Reshaping a nanobody against a Maricaulis Hpt domain

The starting design was a nanobody of 126 residues that laid all three of its CDR loops against the helices of an Hpt domain-containing protein from Maricaulis. Every structure and effect described here came from computation, not from experiment.

Target sequence: MSDWRSKPDLDDQIVSTLIAAVGSDAFVEMRGQFIDDLKNLRHAYKEEAGRGDTGSASQTAHALKGAAANIGLVRLSSLAAILEAGDTAAAVDLDTVFEAAVGCLEDAG

Starting nanobody: EVQLLESGGGLVQAGDSLRLSCAASGRTSRIYLMGWFRQAPGKEREFVAAINLIFGDTYYADSVKGRFTISRDNAKNTVYLQMNSLKPEDTAIYYCAATGSFNPGYFARGRGKYYWGQGTQVTVSS

A model of the two together, with the target as the first chain:
């Protein structure tokens, strides 16, 4: 299993392909909603993990992994996979990786 | 400003199959998830299935996994629910729903703003 720290924040090729498919204006609107959804997933994960609900936390991490992968946030997706597997110690890095991921998406459009 | 039109409901025998359709019209460009809920008499509305219209990911309630398949035709703005091996317990009004969120958990929990169809009755007799 690759170390998430070695992954780039964003796979630009995935973003370029998506922009080509939907157009720049549609991508900007979609990106905004997508970032909001990611923020909600991070919040839910932290709440669930913080109260010891490991089942719900793992399911939320799975959703975060899939959402991140779809738009090319490979580092965030790799970290989410570790969280899904139950390594809650890795959660200390979640906010830092998440904020870098959002920054990369905002610059991509 | 999004309208959803369901079709395909009816009365069938246990073990039969049925296909529901949901056509979306109006301002559909910001609809990213579509799916189905159902409500049996005296019960709360429950999530059945959803599909991400951009990435194609599908999501199912445990009670229908392996029996129901959700699919899409983006050119027609239409989503389908293929229901196989129907049981009397599947009897319900089936509602199409659409949202501008990508998060299926929020969709399943009914959070956020949703567009709803009027519903189509599915009745499965013994």
């Amino acid at each position: 299993m690759s170390d998430w720290r070695s992954k780039p924040d964003l796979d630009d090729q995935i973003v370029s392909t998506l922009i080509a498919a939907v157009g720049s204006d549609a991508f900007v609107e979609m990106r905004g909603q997508f970032i909001d959804d990611l923020k909600n997933l991070r919040h839910a994960y932290k709440e669930e993990a913080g109260r010891g609900d490991t089942g719900s936390a793992s399911q939320t991490a799975h959703a975060l992994k899939g959402a991140a992968a779809n738009i090319g946030l490979v580092r965030l997706s790799s970290l989410a996979a570790i969280l899904e597997a139950g390594d809650t110690a890795a959660a200390v890095d979640l906010d830092t990786v998440f904020e870098a991921a959002v920054g990369c998406l905002e610059d991509a459009g | 400003e999004v309208q959803l039109l369901e079709s395909g409901g009816g009365l069938v025998q246990a073990g039969d199959s049925l296909r529901l359709s949901c056509a979306a019209s109006g301002r559909t460009s910001r609809i990213y998830l579509m799916g189905w809920f159902r409500q049996a008499p005296g019960k709360e509305r429950e999530f059945v299935a959803a599909i991400n219209l951009i990435f194609g990911d599908t999501y199912y309630a445990d009670s229908v996994k392996g029996r129901f398949t959700i699919s899409r035709d983006n050119a027609k703005n239409t989503v389908y629910l293929q229901m196989n091996s129907l049981k009397p317990e599947d009897t319900a009004i089936y509602y199409c729903a659409a949202t501008g969120s990508f998060n299926p958990g929020y969709f399943a929990r009914g959070r956020g703003k949703y567009y709803w169809g009027q519903g189509t009755q599915v009745t499965v007799s013994s």

Residues are numbered sequentially along each chain, not by an antibody scheme. In CDR1, the binder's Arg30 formed a salt bridge with the target's Glu29, and Tyr32 rested on Met30 and Gln33. In CDR2, Ile54 met the target's Met30, Phe55 lay against Leu18 and Asn70, and Asp57 hydrogen-bonded to Asn70. CDR3 placed Ser101, Phe102 and Asn103 around the target's Asp37, and Tyr106 against Asn40.

The first candidate paired R30M with F102L. Arg30 had held the target's Glu29, while Phe102 had nestled against Met30, Gln33 and Phe34, its backbone hydrogen-bonded to Asp37. This variant was predicted to lose affinity, and it had no reliable pose. Losing the charge pair, the aromatic ring or both could have been responsible.

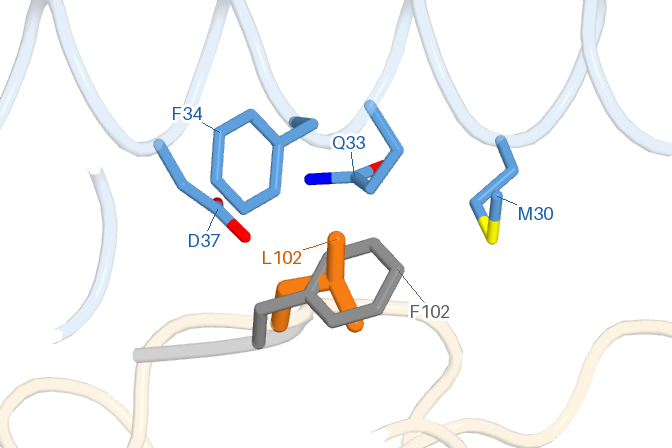
F102L laid onto the earlier pose near the target's Met30, Gln33, Phe34 and Asp37, with the old side chain gray, the new one orange and target residues blue. In every panel, a dashed line is a polar contact in that particular model; the discussion ignores those that don't recur across predictions.

Next came G105L, at a CDR3 glycine with no lasting contact with the target. With this swap, the binder was expected to bind far more tightly, and it became the running best. Leu105 settled on the target's Thr60 and Ala63, and the binder's Arg109 gained a hydrogen bond to Gln59. The leucine probably covered a small nonpolar patch that glycine had left bare.

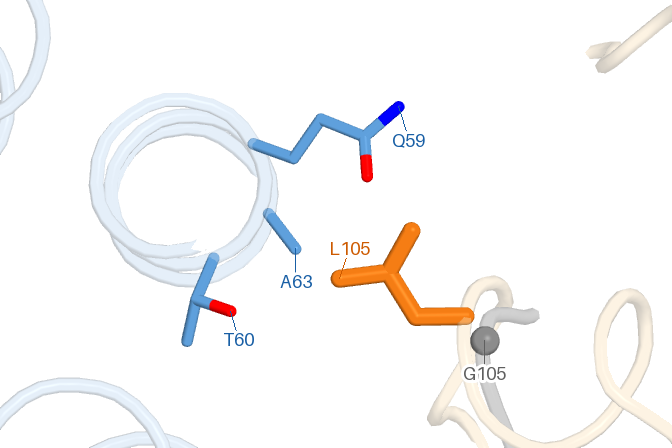
G105L beside the target's Gln59, Thr60 and Ala63.

G100R replaced a CDR3 glycine that only grazed the target's Gln33. The binder's predicted hold on the target was essentially unchanged, so the swap was set aside. Arginine also just brushed Gln33, and the bond from the binder's Arg109 to Gln59 disappeared. Position 100 seemed to have room for a long side chain but little use for it.

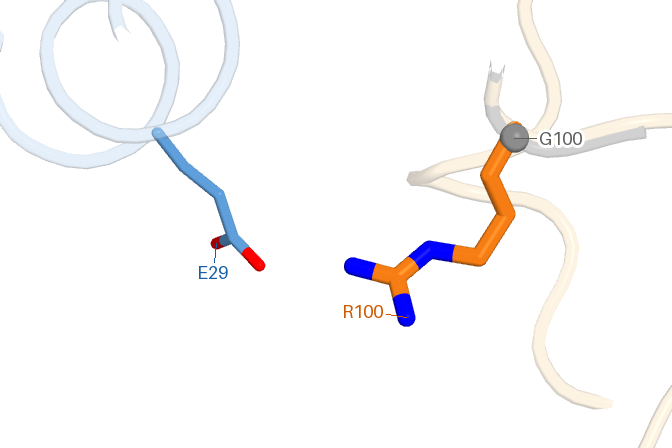
G100R near the target's Glu29.

The next candidate combined N52R, at a CDR2 residue that skimmed the target's Asn70, with F102D, at the ring on Met30, Gln33 and Phe34. Their predicted effect on binding, relative to the running best, was a sharp reduction. No dependable pose emerged. Aspartate would bring a negative charge to a greasy patch beside the target's acidic Asp37, a plausible penalty, though the bulky arginine may also have contributed.

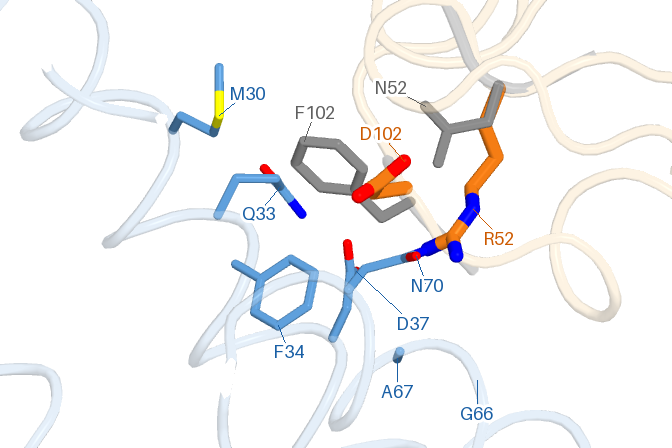
F102D and N52R laid onto the earlier pose, among the target's Met30, Phe34, Asp37 and Asn70.

F55L changed the CDR2 ring that lay against the target's Leu18 and Asn70. The variant lost a great deal of predicted affinity, and its placement became uncertain. Leucine is hydrophobic too, so the site probably depended on the reach and flat face of phenylalanine.

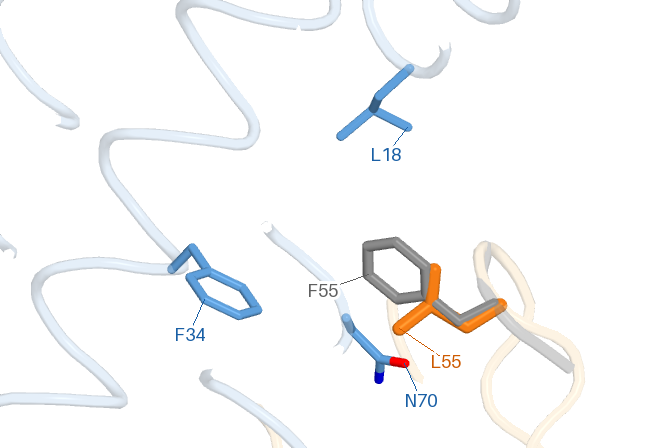
F55L laid onto the earlier pose, near the target's Leu18, Phe34 and Asn70.

F55Y then altered that same ring, together with G100Y at the glycine skirting the target's Gln33. With these swaps, the binder was expected to bind much less tightly. It could not be positioned with confidence. An added hydroxyl may have been unwelcome near the target's Leu18, but the second tyrosine could have played a part.

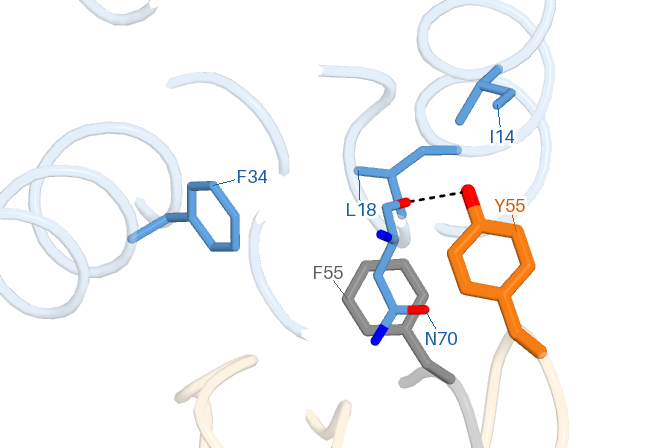
F55Y near the target's Ile14, Leu18, Phe34 and Asn70.

D57G removed the CDR2 side chain that hydrogen-bonded to the target's Asn70. In this variant, the modelled hold on the target was weaker. Glycine made no consistent contact, which suggested that the bond between carboxylate and amide had been worth having, although glycine may also have loosened the loop.

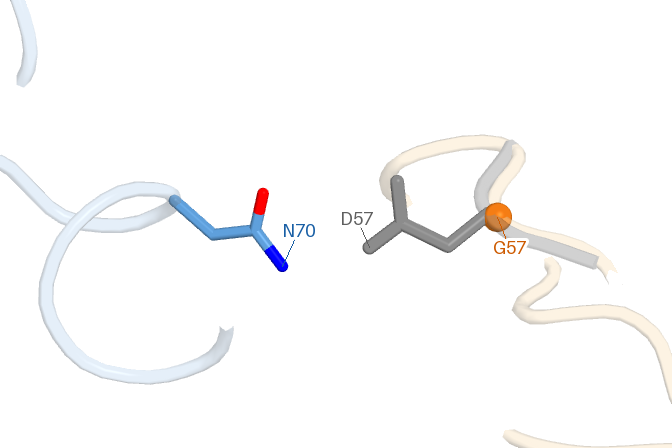
D57G beside the target's Asn70.

R30Y, Y32I and F102R arrived together. They replaced the binder's salt bridge to Glu29, its tyrosine on Met30 and Gln33, and its phenylalanine on Met30, Gln33 and Phe34. Their computed effect was to reduce binding severely, leaving no trustworthy pose. Stripping two rings from around the target's Met30 was a likely cause, but no single swap could be blamed.

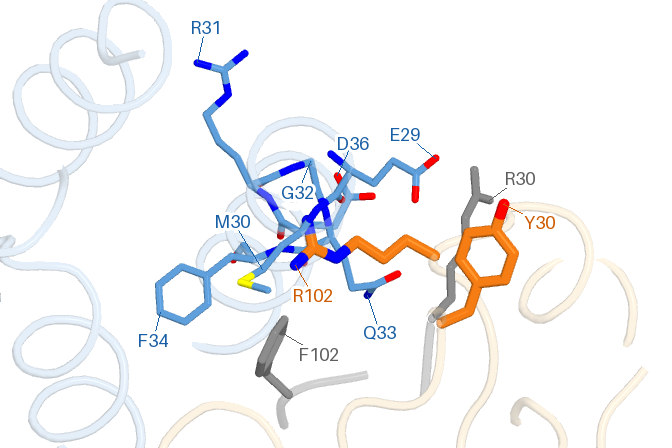
F102R and R30Y laid onto the earlier pose, near the target's Glu29, Met30, Gln33 and Phe34.

F55I put a branched side chain in place of the ring on the target's Leu18 and Asn70. This variant was predicted to lose much of its affinity, and it found no convincing position. As with leucine, a smaller aliphatic group apparently could not fill the space the ring had occupied.

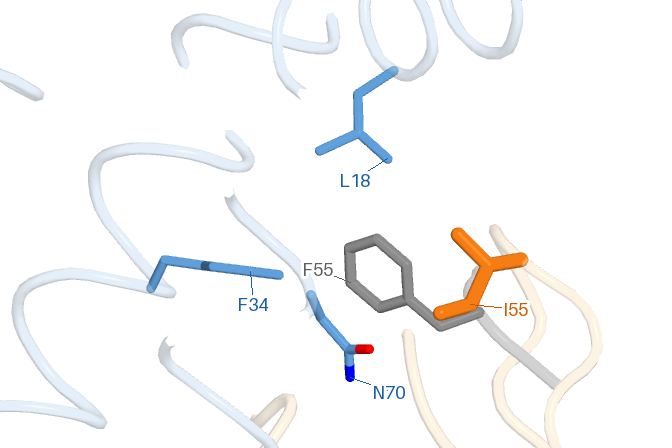
F55I near the target's Leu18, Phe34 and Asn70.

Another candidate joined G100S, at the edge of the target's Gln33, to L105E, at the leucine on Thr60 and Ala63. With these, the binder was expected to bind far less tightly. Ser100 hardly reached Gln33, and Glu105 kept Ala63 but lost Thr60, while the binder's Arg30 lay closer against Glu29. A carboxylate on a nonpolar patch seemed the likelier culprit, although the swaps were not tested apart.

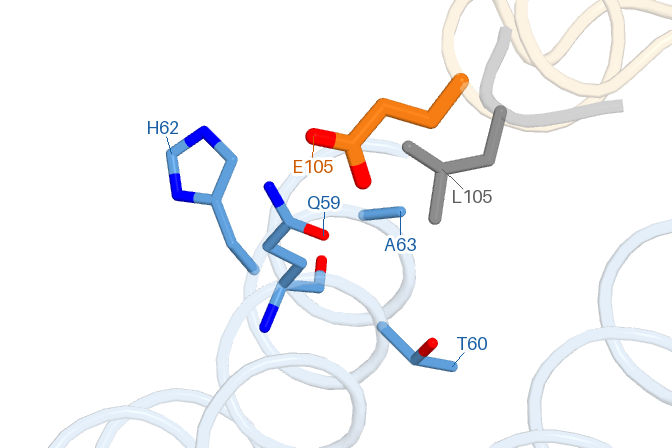
L105E beside the target's Gln59, Thr60, His62 and Ala63.

F55Q and N103L changed the ring on the target's Leu18 and Asn70 and the asparagine resting on Leu41. The predicted hold on the target was much weaker, and the pose was unresolved. Given the other results at position 55, a polar glutamine there could have been enough, so little was learned about Leu103.

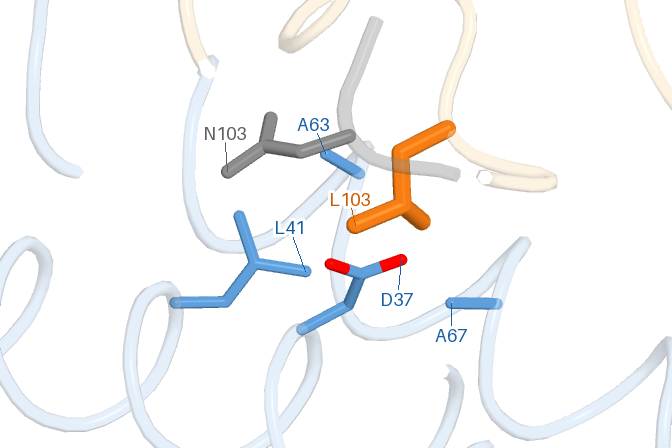
N103L near the target's Asp37, Leu41, Ala63 and Ala67.

Then came R30S, G100R and Y106S. Arg30 had paired with the target's Glu29, Gly100 had grazed Gln33, and Tyr106 had leaned on Asn40. Their predicted effect was to improve binding, and all three were carried into the new running best. Ser30 hydrogen-bonded to Glu29, Arg100 still only brushed Gln33, and Ser106 had no regular partner. The binder's Arg109 also let go of Gln59. These contacts did not explain the gain, but they suggested that the original salt bridge and Tyr106 were dispensable.

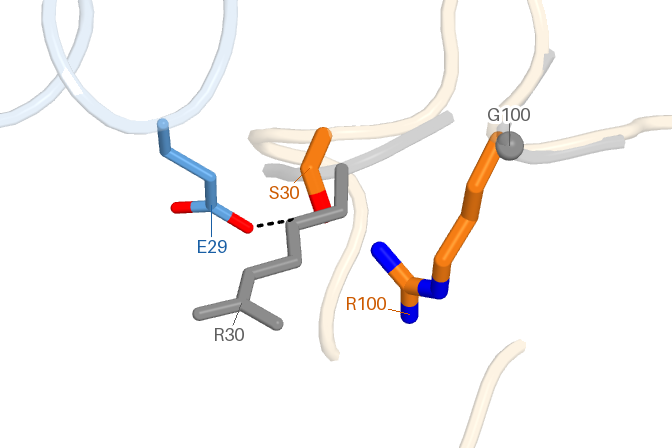
R30S and G100R near the target's Glu29.

F102I, on its own, replaced the ring that now sat on the target's Met30 and Phe34, with its backbone bonded to Asp37. The variant was predicted to lose affinity heavily, and no credible pose remained. Isoleucine probably could not reproduce the broad contact of a ring against methionine and phenylalanine, a reading consistent with the earlier swaps here.

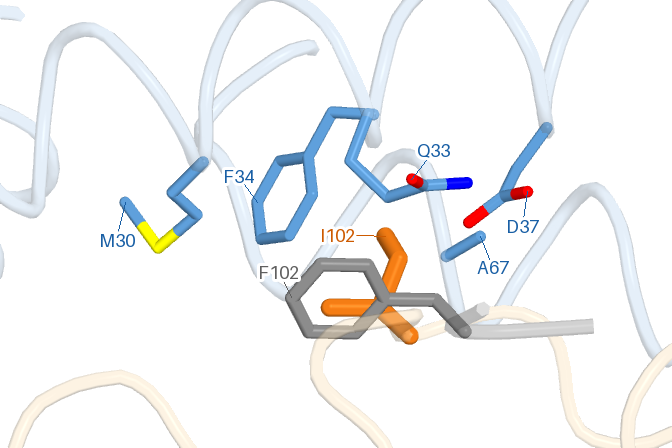
F102I among the target's Met30, Gln33, Phe34, Asp37 and Ala67.

S30I, F55Y and S101G followed. The two serines had hydrogen-bonded to the target's Glu29 and Asp37, respectively, and Phe55 had covered Leu18 and Asn70. With these swaps, the binder was expected to bind much less tightly. Ile30 lost touch with the target, and Gly101 only skimmed Gln33 and Asp37. Tyr55 left Leu18 for Phe34, stayed against Asn70 and bonded to its backbone. Elsewhere, the binder's Arg100 formed a salt bridge with Glu29, and Leu105 and Arg109 engaged Gln59. Those additions apparently could not repay the lost serine bonds and the shifted ring.

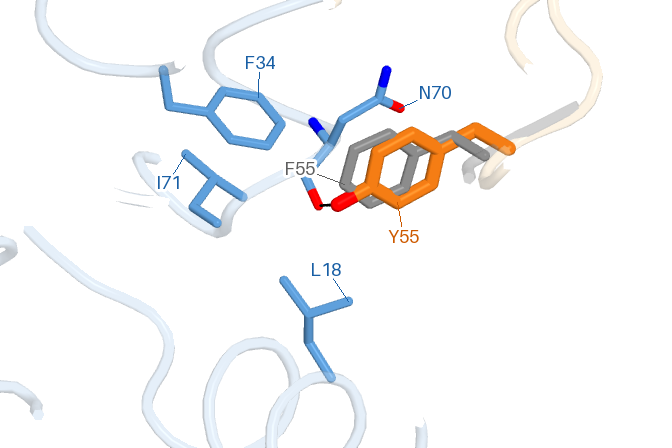
F55Y beside the target's Leu18, Phe34, Asn70 and Ile71.

T99A and Y114L changed two CDR3 residues that had no persistent contact with the target. In this variant, the modelled hold was stronger, and both swaps entered the running best. Neither new side chain engaged the target, and the binder even gave up contacts from Asn103 to Asp37 and from Arg109 to Glu48. An effect on the loop's shape was possible, but the contacts offered no explanation.

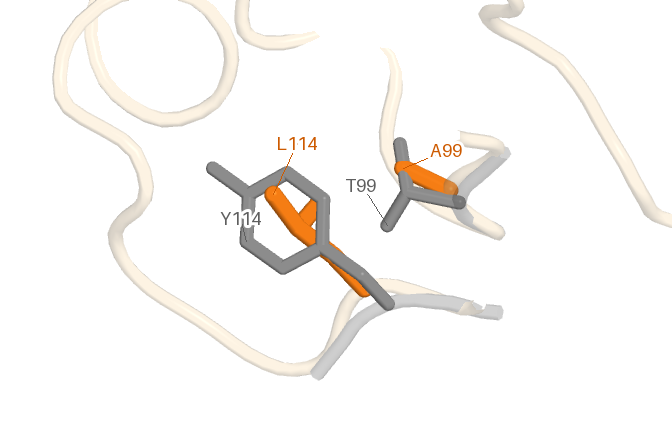
T99A and Y114L, with no target residue close enough to be drawn.

K113P replaced another CDR3 residue that stood clear of the target. It did essentially nothing to predicted binding and was not kept. Proline stood clear as well, and the loop apparently tolerated its rigid backbone.

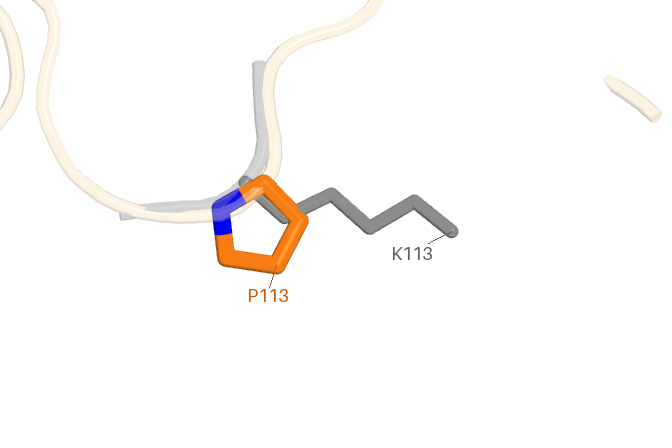
K113P, with no target residue near enough to be drawn.

L105N exchanged the leucine on the target's Thr60 and Ala63 for an amide of similar size. The variant was predicted to lose affinity. Asn105 moved against Gln59 and hydrogen-bonded to its backbone, while the binder's Pro104 took up Ala63. The new bond seemingly was worth less than the leucine's nonpolar cover.

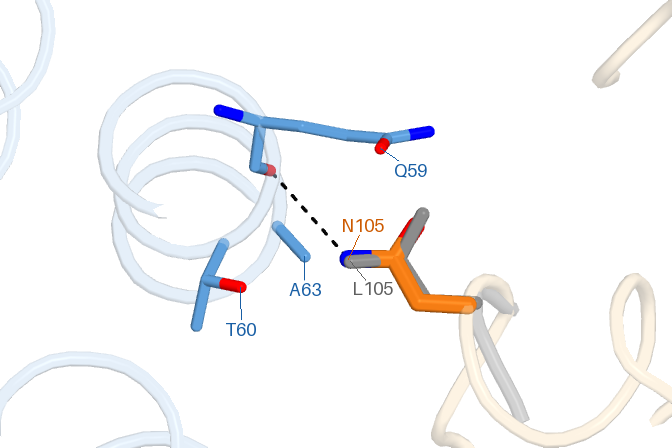
L105N beside the target's Gln59, Thr60 and Ala63.

L105Y put an aromatic ring in place of that same leucine on Thr60 and Ala63. With it, the binder was expected to bind far less tightly. Tyr105 lay against the target's Gln59 and hydrogen-bonded to it, abandoning both of the leucine's partners. It was probably too large, and too polar at its tip, for that patch.

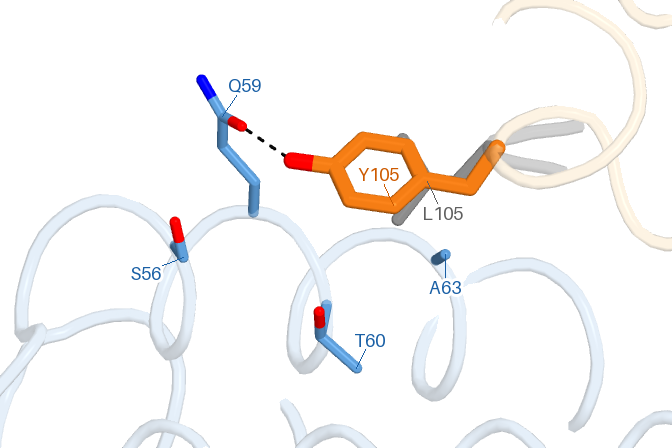
L105Y near the target's Ser56, Gln59, Thr60 and Ala63.

The best design overall therefore carried R30S, T99A, G100R, G105L, Y106S and Y114L. It was predicted to bind far better than the start, with a confidently modelled interface in which Arg109 again bonded to the target's Gln59 and Ser30 no longer held Glu29 steadily.

Final nanobody: EVQLLESGGGLVQAGDSLRLSCAASGRTSSIYLMGWFRQAPGKEREFVAAINLIFGDTYYADSVKGRFTISRDNAKNTVYLQMNSLKPEDTAIYYCAAARSFNPLSFARGRGKLYWGQGTQVTVSS

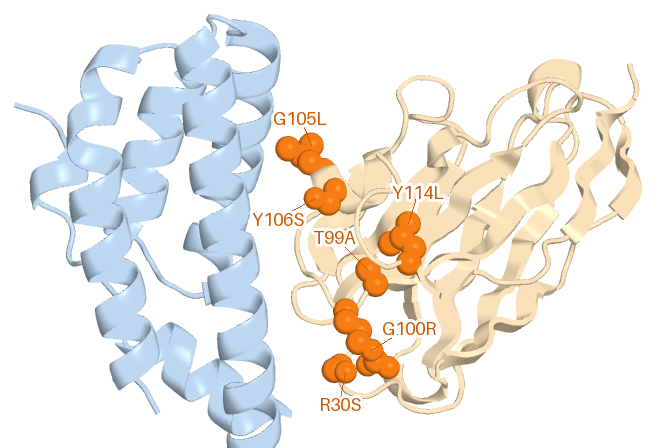
The whole final complex, with the target pale blue, the binder pale orange and the side chains that differ from the start as orange spheres.

So what did this target want? The predictions favored phenylalanine at binder position 55, against the target's Leu18 and Asn70, and at 102, against Met30, Gln33 and Phe34. At 105 they favored leucine, a medium-sized nonpolar group covering Thr60 and Ala63, and at 57 an aspartate to hydrogen-bond with Asn70. The binder's Tyr32 and Ile54 on Met30, Ser101 on Asp37 and Asn103 on Leu41 stayed in place, though none was tested alone. Positions 30, 100, 106 and 113 looked more forgiving. The predictions argued against replacing either phenylalanine, even with another hydrophobic residue, against emptying position 57, and against polar or oversized side chains at 105, where new hydrogen bonds did not make up for lost nonpolar contact.